Scientist: The target is a helix-turn-helix DNA binding domain protein.

Target sequence: MVNAAGTAKIRRIAGLRTNKQFADTVGVDPATVSRILAGKTTPGARYIAGCIQAFGLDCFEDLFTVTSSEQDVVA

Starting antibody Fv, numbered sequentially along its heavy (H:) and light (L:) chains: VH: EVQLVESGGGLVQPGGSLRLSCAASGFNFPLSLMSWVRQAPGKGPEWVANISPFGSAKHYVDSVKGRFTISRDNAKNSLYLQMNSLRAEDTAVYYCARTTRITRKFGYWGQGTLVTVSS VL: DIQMTQSPSSLSASVGDRVTVTCRASEFIRDGLNWYQQKPGKAPKVLIYAASNLQSGVPSRFSGSGSGTDFTLTISSLQPEDFATYYCQQGKRRPLTFGQGTKLEIK

Computed backbone of the complex, before any changes:
Amino acid sequence: MVNAAGTAKIRRIAGLRTNKQFADTVGVDPATVSRILAGKTTPGARYIAGCIQAFGLDCFEDLFTVTSSEQDVVA
Amino acid sequence: EVQLVESGGGLVQPGGSLRLSCAASGFNFPLSLMSWVRQAPGKGPEWVANISPFGSAKHYVDSVKGRFTISRDNAKNSLYLQMNSLRAEDTAVYYCARTTRITRKFGYWGQGTLVTVSS
Amino acid sequence: DIQMTQSPSSLSASVGDRVTVTCRASEFIRDGLNWYQQKPGKAPKVLIYAASNLQSGVPSRFSGSGSGTDFTLTISSLQPEDFATYYCQQGKRRPLTFGQGTKLEIK
């Protein structure tokens, strides 16, 4: 699931003030970002991959919340 | 050249507190997953805690939960461990270490700082 | 928690010997095992990651093998600088755990 507080923190530090700026950075459309951050849609593979490409894999738990079983699965 | 330099260790009585610091240089500390690892005399290392690059995720070994707090200041390239309610079994050399999420190896280590908890 | 058991606890060997150290995980960890060398007064140094990958800058006489629960570190021809304590560490899930170590001594 998305970590809304962590995502907001990264956006503030990276200067990605608008959803459009964030969407352009991660490579998804702004409407998709809006729905995901509002909790209306779960993040798909494109959103996740775009976040990893933009911010690095070590930021994963800043951008997403995980369970114990998800922590055991690392690609 | 990567450097991790720990400080703040010392002798403290049971129930006391210490704050450890780690100064980082030579790598992108603000985007790095960081850990504290300790090693009691004559024993193997024990992972203590980690913190995500922006501090949104923190994890602790069960024996220190509620007593230790990991934190970081990315503007100062610094990692911290606040240790409260110290016990004799917390006696160890404490290392600052960089962890990667994929391999979860400890690829960079500092020299360590000794914490002794004794009455 | 995943317990890591190393064998032997210590061994004596001569320069030039082929040395093996084993590590067993209490549950399946696939290839999620790392090996470290530690000399007295120094921090551990990673040698092998993900069971068999040699860390950059580590001599090729070090190798790792194994998968699942049973893992081996091999030094093909022991050098004077290799006398140290060796630790395995699982990286599959938190808490990340280490073995108790294998001390390699001069015979």
């Amino acid at each position: 699931m998305v970590n809304a507080a962590g995502t907001a923190k990264i956006r503030r530090i990276a200067g990605l003030r608008t959803n459009k700026q964030f969407a352009d950075t991660v490579g998804v459309d702004p409407a998709t970002v809006s729905r995901i951050l509002a909790g209306k849609t779960t993040p798909g593979a494109r959103y996740i991959a775009g976040c990893i490409q933009a911010f690095g894999l070590d930021c994963f738990e800043d951008l997403f919340t995980v369970t114990s079983s998800e922590q055991d699965v690392v690609a | 050249e990567v450097q991790l330099v720990e400080s703040g260790g010392g002798l403290v009585q049971p129930g006391g507190s210490l704050r450890l610091s780690c100064a980082a240089s030579g790598f992108n500390f603000p985007l790095s997953l960081m850990s504290w690892v300790r090693q009691a005399p004559g024993k193997g290392p024990e992972w203590v805690a980690n913190i995500s690059p922006f501090g949104s995720a923190k994890h602790y070994v069960d024996s220190v939960k509620g007593r230790f707090t990991i934190s970081r200041d990315n503007a100062k390239n610094s990692l911290y461990l606040q240790m409260n309610s110290l016990r004799a079994e917390d006696t160890a050399v404490y290392y600052c270490a960089r962890t990667t999420r994929i391999t979860r190896k400890f690829g960079y280590w500092g020299q360590g700082t000794l914490v002794t908890v004794s009455s | 928690d995943i317990q890591m058991t190393q064998s032997p606890s210590s061994l004596s060997a001569s320069v030039g010997d082929r040395v093996t150290v084993t590590c067993r995980a209490s549950e399946f960890i696939r290839d999620g095992l790392n090996w470290y060398q530690q000399k007295p007064g120094k921090a551990p140094k990673v040698l092998i990651y993900a069971a068999s990958n040699l860390q950059s800058g580590v001599p090729s006489r070090f190798s790792g093998s194994g998968s699942g629960t049973d893992f081996t570190l091999t030094i093909s021809s022991l050098q004077p600088e290799d006398f140290a304590t060796y630790y395995c560490q699982q990286g599959k899930r938190r808490p990340l755990t280490f073995g108790q170590g294998t001390k390699l001594e001069i015979k």

Colleague: The structures and outcomes we discuss are computed predictions, unverified by measurement.

Scientist: Take H:Ser56 to Gly in CDR-H2 and L:Arg93 to Asn in CDR-L3. The starting antibody has no reliable placement, so their contacts are unknown. Is this design predicted to be a weaker or stronger partner?

Colleague: Apparently neither. Its placement is still uncertain, and we keep the parent.

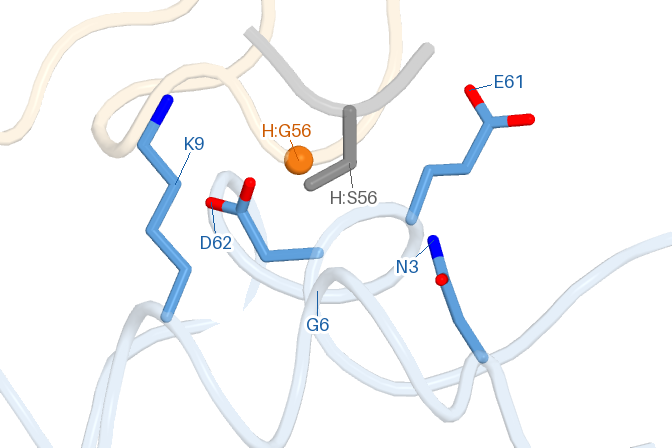
H:Ser56 to Gly near target Glu61 and Asp62, with old side chains gray, new ones orange and target residues blue. These views use one predicted model apiece and draw its polar contacts as dashes; only those that persist from model to model count as bonds in the text.

Scientist: Is the interaction likely to be reinforced by H:Leu33 to Lys in CDR-H1 and H:Gly55 to Tyr in CDR-H2, also without known contacts?

Colleague: No, likely undermined. With no dependable pose, contacts cannot say why.

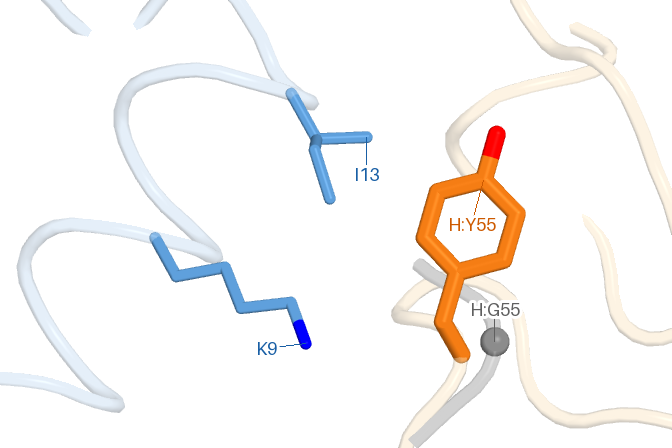
H:Gly55 to Tyr near target Lys9 and Ile13, with the parent laid onto the new pose.

Scientist: In CDR-H3, where contacts are equally unknown, are H:Thr99 to Asp and H:Arg101 to Tyr predicted to strengthen binding?

Colleague: Yes, greatly, and this becomes the parent. A defined pose emerges. H:Tyr101 lies against the target's helical Leu57, Phe60 and Glu61 and makes a backbone hydrogen bond with Asp58, which H:Asp99 only grazes. An aromatic ring plausibly suits that partly hydrophobic patch, though the two changes share the credit.

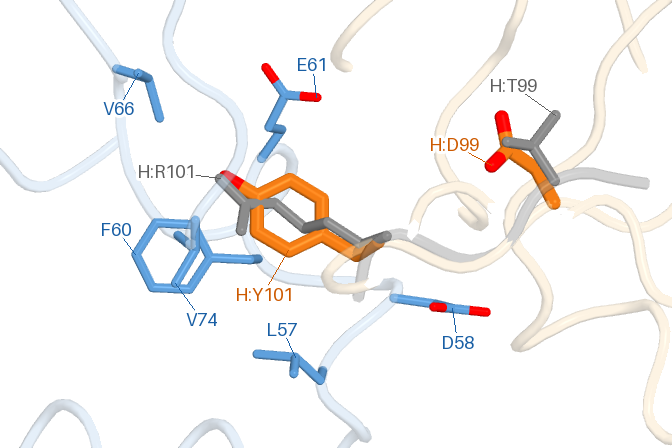
H:Arg101 to Tyr and H:Thr99 to Asp beside target Leu57, Asp58, Phe60 and Glu61.

Scientist: Consider H:Pro53 to Lys and H:Phe54 to Tyr. The proline rests on target Asp58 and Cys59. The phenylalanine contacts Ile10, Ile13, Cys59 and Asp62, with backbone hydrogen bonds to Lys9 and Asp62. Is the predicted partner weaker or stronger?

Colleague: Much weaker, it appears, and the pose becomes unreliable. Losing proline may loosen the loop, or tyrosine's hydroxyl may fit poorly among the isoleucines.

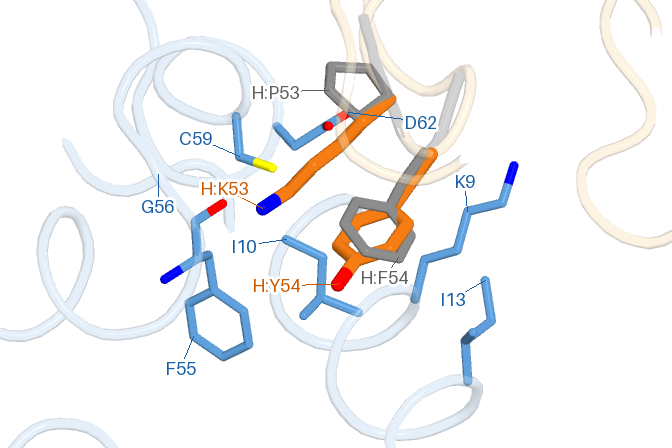
H:Pro53 to Lys and H:Phe54 to Tyr, laid onto the parent's pose near target Ile10, Ile13 and Cys59.

Scientist: H:Leu31 brushes target Phe55, Asp58 and Cys59, and H:Ala57 sits against Glu61. Are H:Leu31 to Arg and H:Ala57 to Asn likely to reinforce the interaction?

Colleague: No, they likely undermine it severely, leaving no settled pose. Arginine brings charge to a largely nonpolar spot, and asparagine may crowd Glu61. Either could be responsible.

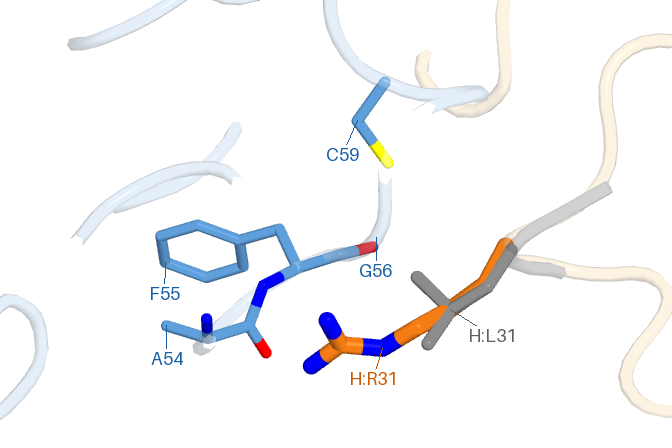
H:Leu31 to Arg, laid onto the parent's pose near target Phe55 and Cys59.

Scientist: Take H:Pro53 to Arg, over target Asp58 and Cys59, with L:Lys92 to Arg, where lysine skims Gln71, Asp72 and Val73. Is binding predicted to be stronger?

Colleague: No, it appears far weaker, with no trustworthy placement. Both long, positive replacements for H:Pro53 accompany a lost pose despite the acid nearby. Its compact ring may matter, although neither change was made alone.

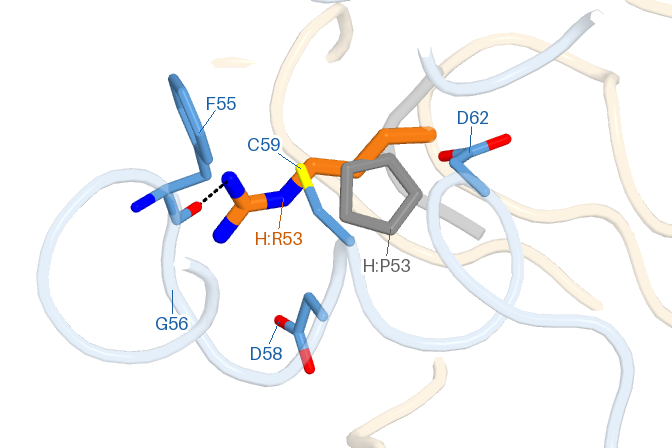
H:Pro53 to Arg near target Asp58, Cys59 and Asp62.

Scientist: H:Leu33 lies against target Asp58 and shares a backbone hydrogen bond with it, while H:Ile102 contacts Leu57. Do H:Leu33 to Gln and H:Ile102 to Val make a weaker or stronger partner?

Colleague: Weaker, the predictions suggest. Glutamine keeps those contacts and adds a hydrogen bond to the backbone of Asp58, and valine still reaches Leu57. The contacts don't explain the decline.

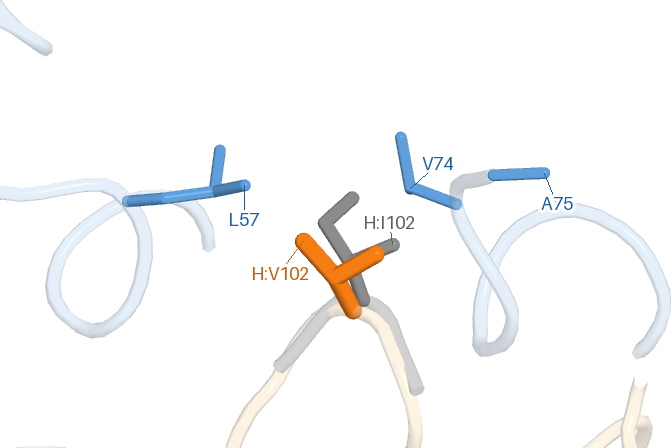
H:Ile102 to Val beside target Leu57.

Scientist: What about H:Phe54 to Met, by target Ile10 and Ile13, with H:Gly55 to Asp, where glycine just reaches Asp62? Is the interaction likely to be reinforced?

Colleague: No, likely badly undermined, and the pose is no longer clear. Methionine remains hydrophobic, whereas aspartate's short side chain may hold negative charge too close to Asp62. This pair cannot separate their effects.

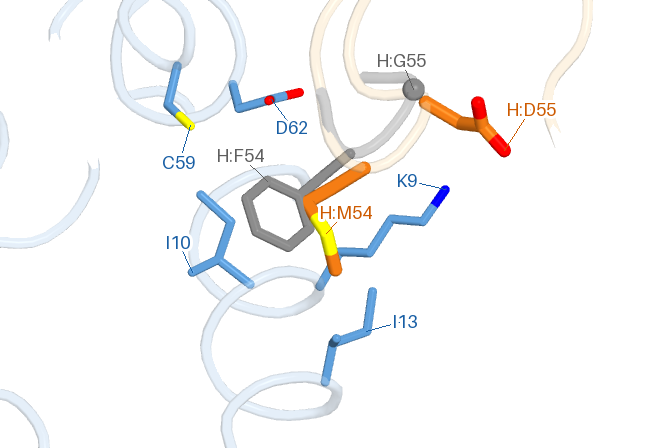
H:Phe54 to Met and H:Gly55 to Asp, laid onto the parent's pose near target Ile10, Ile13 and Asp62.

Scientist: Take H:Gly55 to Arg, again beside target Asp62, and L:Arg93 to Lys, where arginine lightly touches Asp72 and Val73. Is this design predicted to bind more strongly?

Colleague: No, it appears to bind much more weakly and lacks a credible pose. Offering Asp62 an opposite charge is evidently not enough here, and the parent's faint contacts don't explain the loss.

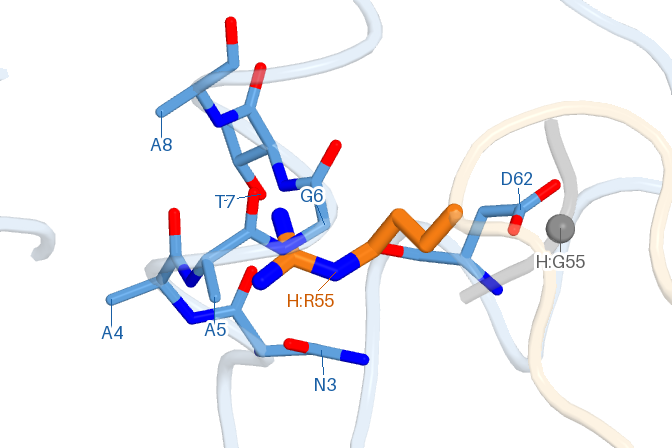
H:Gly55 to Arg, laid onto the parent's pose near target Gly6 and Asp62.

Scientist: H:Thr100 grazes target Asp58, and H:Arg104 has no lasting contact. With H:Thr100 to Asn and H:Arg104 to His, is the predicted partner weaker or stronger?

Colleague: Apparently neither, so the parent stays. Asparagine also grazes Asp58 and histidine finds no steady partner, which probably leaves the interface much the same.

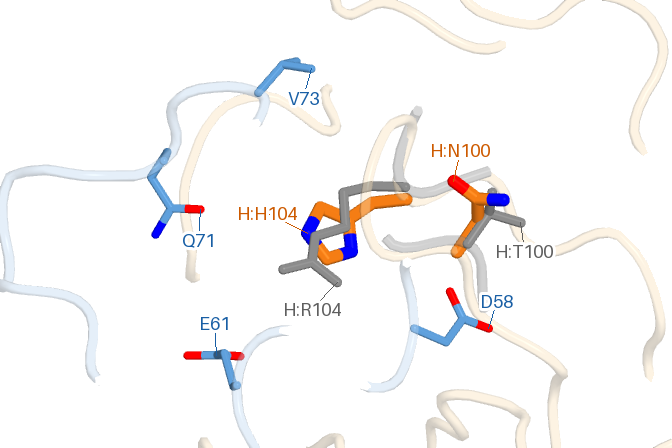
H:Thr100 to Asn and H:Arg104 to His, with target Asp58, Glu61, Gln71 and Val73.

Scientist: H:His59 hydrogen-bonds to target Glu61. Is H:His59 to Asn, together with H:Thr100 to Leu at the edge of Asp58, likely to reinforce the interaction?

Colleague: No, the pair likely undermines it greatly, and the placement turns uncertain. Asparagine may be too short to reach Glu61, and leucine may suit the surroundings of Asp58 less than polar threonine or asparagine does.

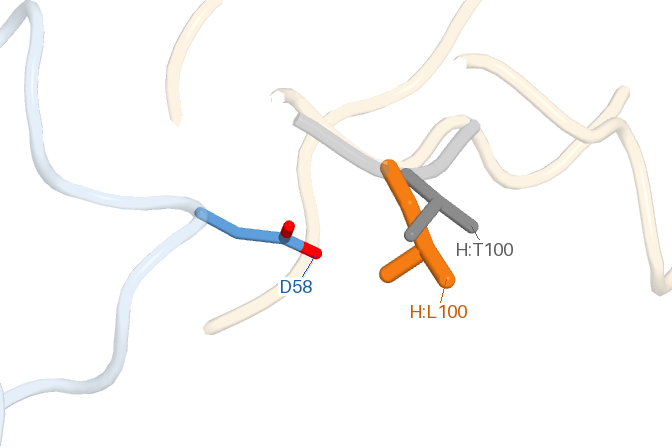
H:Thr100 to Leu, laid onto the parent's pose near target Asp58.

Scientist: Take H:Leu33 to Pro, at the backbone bond with target Asp58, and L:Asp31 to Tyr, a CDR-L1 position without steady contact. Is binding predicted to be stronger?

Colleague: No, it appears weaker. The tyrosine makes no lasting contact. Proline still touches Asp58, but the hydrogen bond disappears, probably because proline has no backbone NH to donate. H:Ser56 also loses its packing against Asp62, and H:His59 its bond to Glu61, suggesting a wider shift.

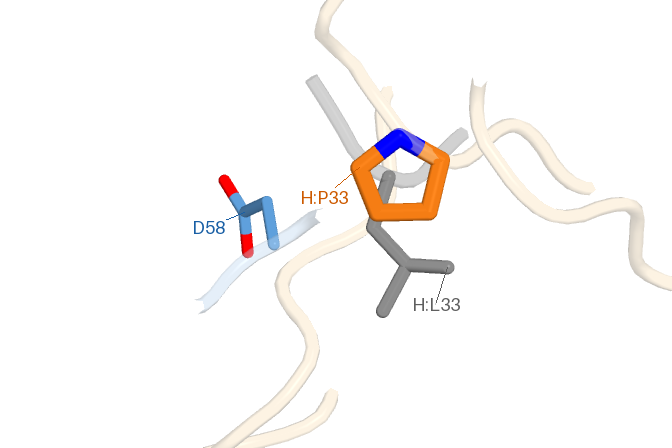
H:Leu33 to Pro beside target Asp58.

Scientist: Consider H:Leu31 to Phe and H:Gly55 to Glu. The leucine brushes target Phe55, Asp58 and Cys59, and the glycine brushes Asp62. Is the predicted partner weaker or stronger?

Colleague: Stronger, it appears, and this is the new parent. H:Phe31 settles against Phe55 and Cys59, while H:Glu55 only skims Asp62. H:Phe54 gains packing with Lys9, though L:Arg94 loses a salt bridge to Glu61. The larger ring plausibly fills nonpolar space that leucine hardly reached, but glutamate may contribute too.

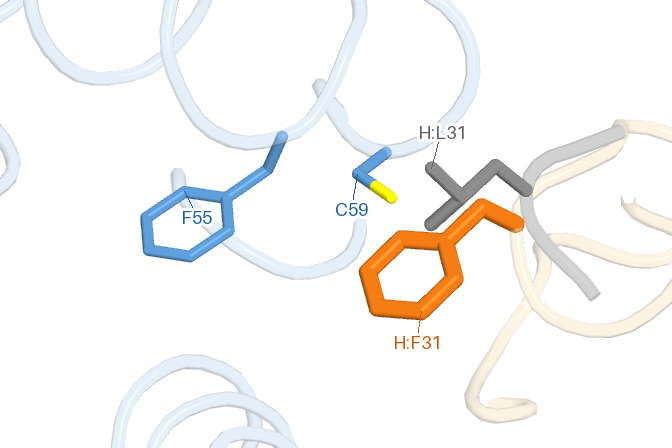
H:Leu31 to Phe beside target Phe55 and Cys59.

Scientist: Now take H:Glu55 to Gly, by target Asp62, and L:Lys92 to Tyr, where lysine skims Glu70, Gln71 and Asp72. Is the interaction likely to be reinforced?

Colleague: No, likely sharply undermined. Glycine still brushes Asp62, but tyrosine has no steady contact. Lysine's charge may have complemented the target's acidic tail, or the glutamate may matter more than its light contact suggests.

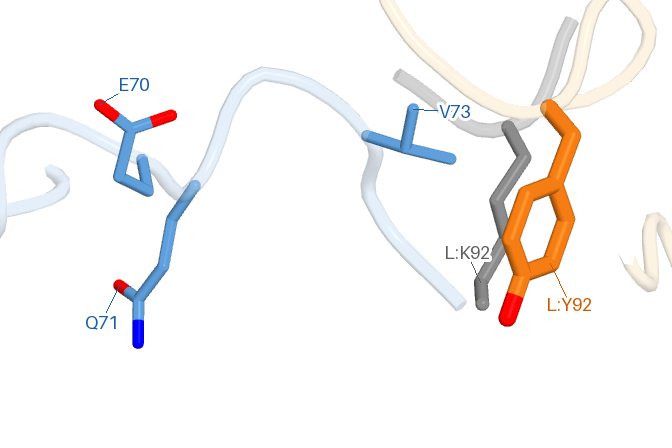
L:Lys92 to Tyr near target Glu70, Gln71 and Val73.

Scientist: Are H:Phe54 to Tyr, among target Lys9, Ile10, Ile13, Cys59 and Asp62, and L:Lys92 to Asn, beside that tail, predicted to strengthen binding?

Colleague: No, it appears far weaker, without a dependable pose. Both designs with H:Tyr54 fare this way, consistent with a hydroxyl being unwelcome there. Yet every replacement of L:Lys92 also accompanies a large drop, so the blame stays divided.

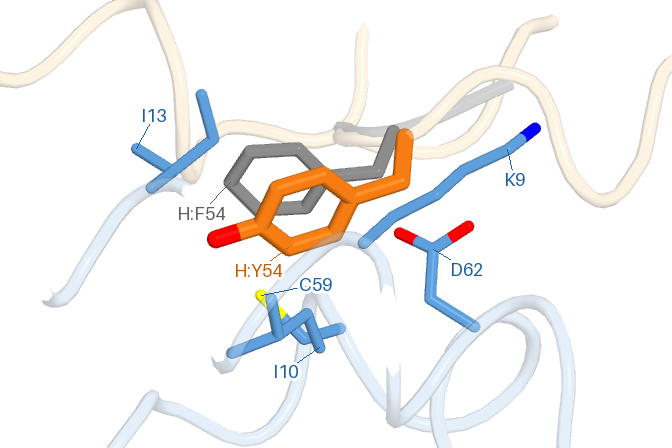
H:Phe54 to Tyr, laid onto the parent's pose near target Ile10, Ile13 and Cys59.

Scientist: Take H:Phe54 to Met, in that same cluster, with H:Ile102 to Arg, where isoleucine contacts target Leu57. Is the predicted partner weaker or stronger?

Colleague: Stronger, it appears, and both changes are kept. Methionine gives up Cys59 but retains the other packing and both backbone hydrogen bonds. Arginine still lies against Leu57, presumably through its hydrocarbon stem. These contacts don't explain the gain. Methionine can evidently be accommodated, so its earlier loss may reflect H:Asp55 or the different parent.

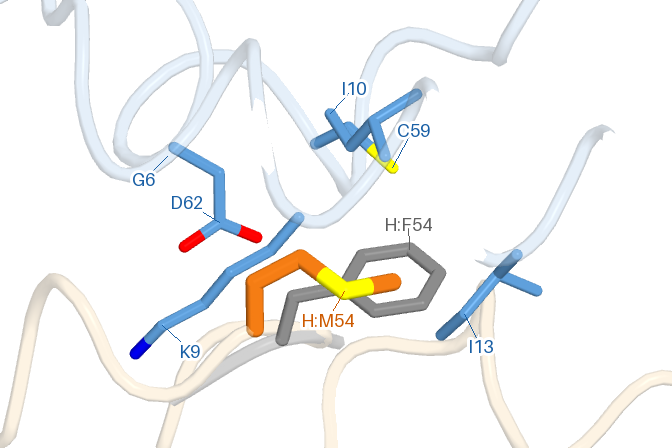
H:Phe54 to Met near target Lys9, Ile10, Ile13 and Asp62.

Scientist: Which design is best overall?

Colleague: That one, which has a well-defined pose and is predicted to bind far better than the start. It carries H:Phe31, H:Met54, H:Glu55, H:Asp99, H:Tyr101 and H:Arg102, with the light chain unchanged.

Final sequence: VH: EVQLVESGGGLVQPGGSLRLSCAASGFNFPFSLMSWVRQAPGKGPEWVANISPMESAKHYVDSVKGRFTISRDNAKNSLYLQMNSLRAEDTAVYYCARDTYRTRKFGYWGQGTLVTVSS VL: DIQMTQSPSSLSASVGDRVTVTCRASEFIRDGLNWYQQKPGKAPKVLIYAASNLQSGVPSRFSGSGSGTDFTLTISSLQPEDFATYYCQQGKRRPLTFGQGTKLEIK

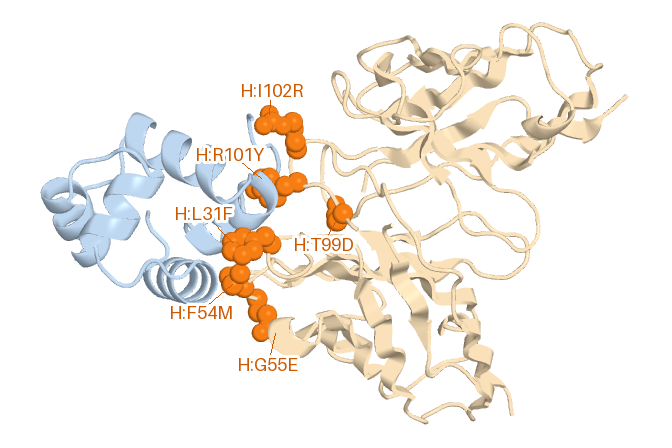
The final complex, with the target pale blue, the binder pale orange and side chains differing from the start as orange spheres.

Scientist: What does this target want from a binder?

Colleague: The predictions favor heavy-chain loops covering hydrophobic patches on its helices. An aromatic H:Phe31 meets Ile13, Phe55 and Cys59. Nonpolar methionine or phenylalanine at H:54 meets Ile10 and Ile13. H:Tyr101 covers Leu57, Phe60, Glu61 and Val73, with H:Arg102 alongside at Leu57.

The target's acids take hydrogen bonds: Asp58 with H:Leu33 and H:Tyr101 through backbone bonds, Glu61 with H:His59, and Asp62 with H:Ser52 and H:Ser56. Compact H:Pro53 and H:Ala57 fit between them. The light chain's contact is small, with L:Arg93 against Gln71, though keeping L:Lys92 looks prudent.

The predictions disfavor designs with arginine at H:31, proline or glutamine at H:33, long positive residues at H:53, tyrosine at H:54, or aspartate or arginine at H:55. All came in paired changes, so each individual preference remains an inference.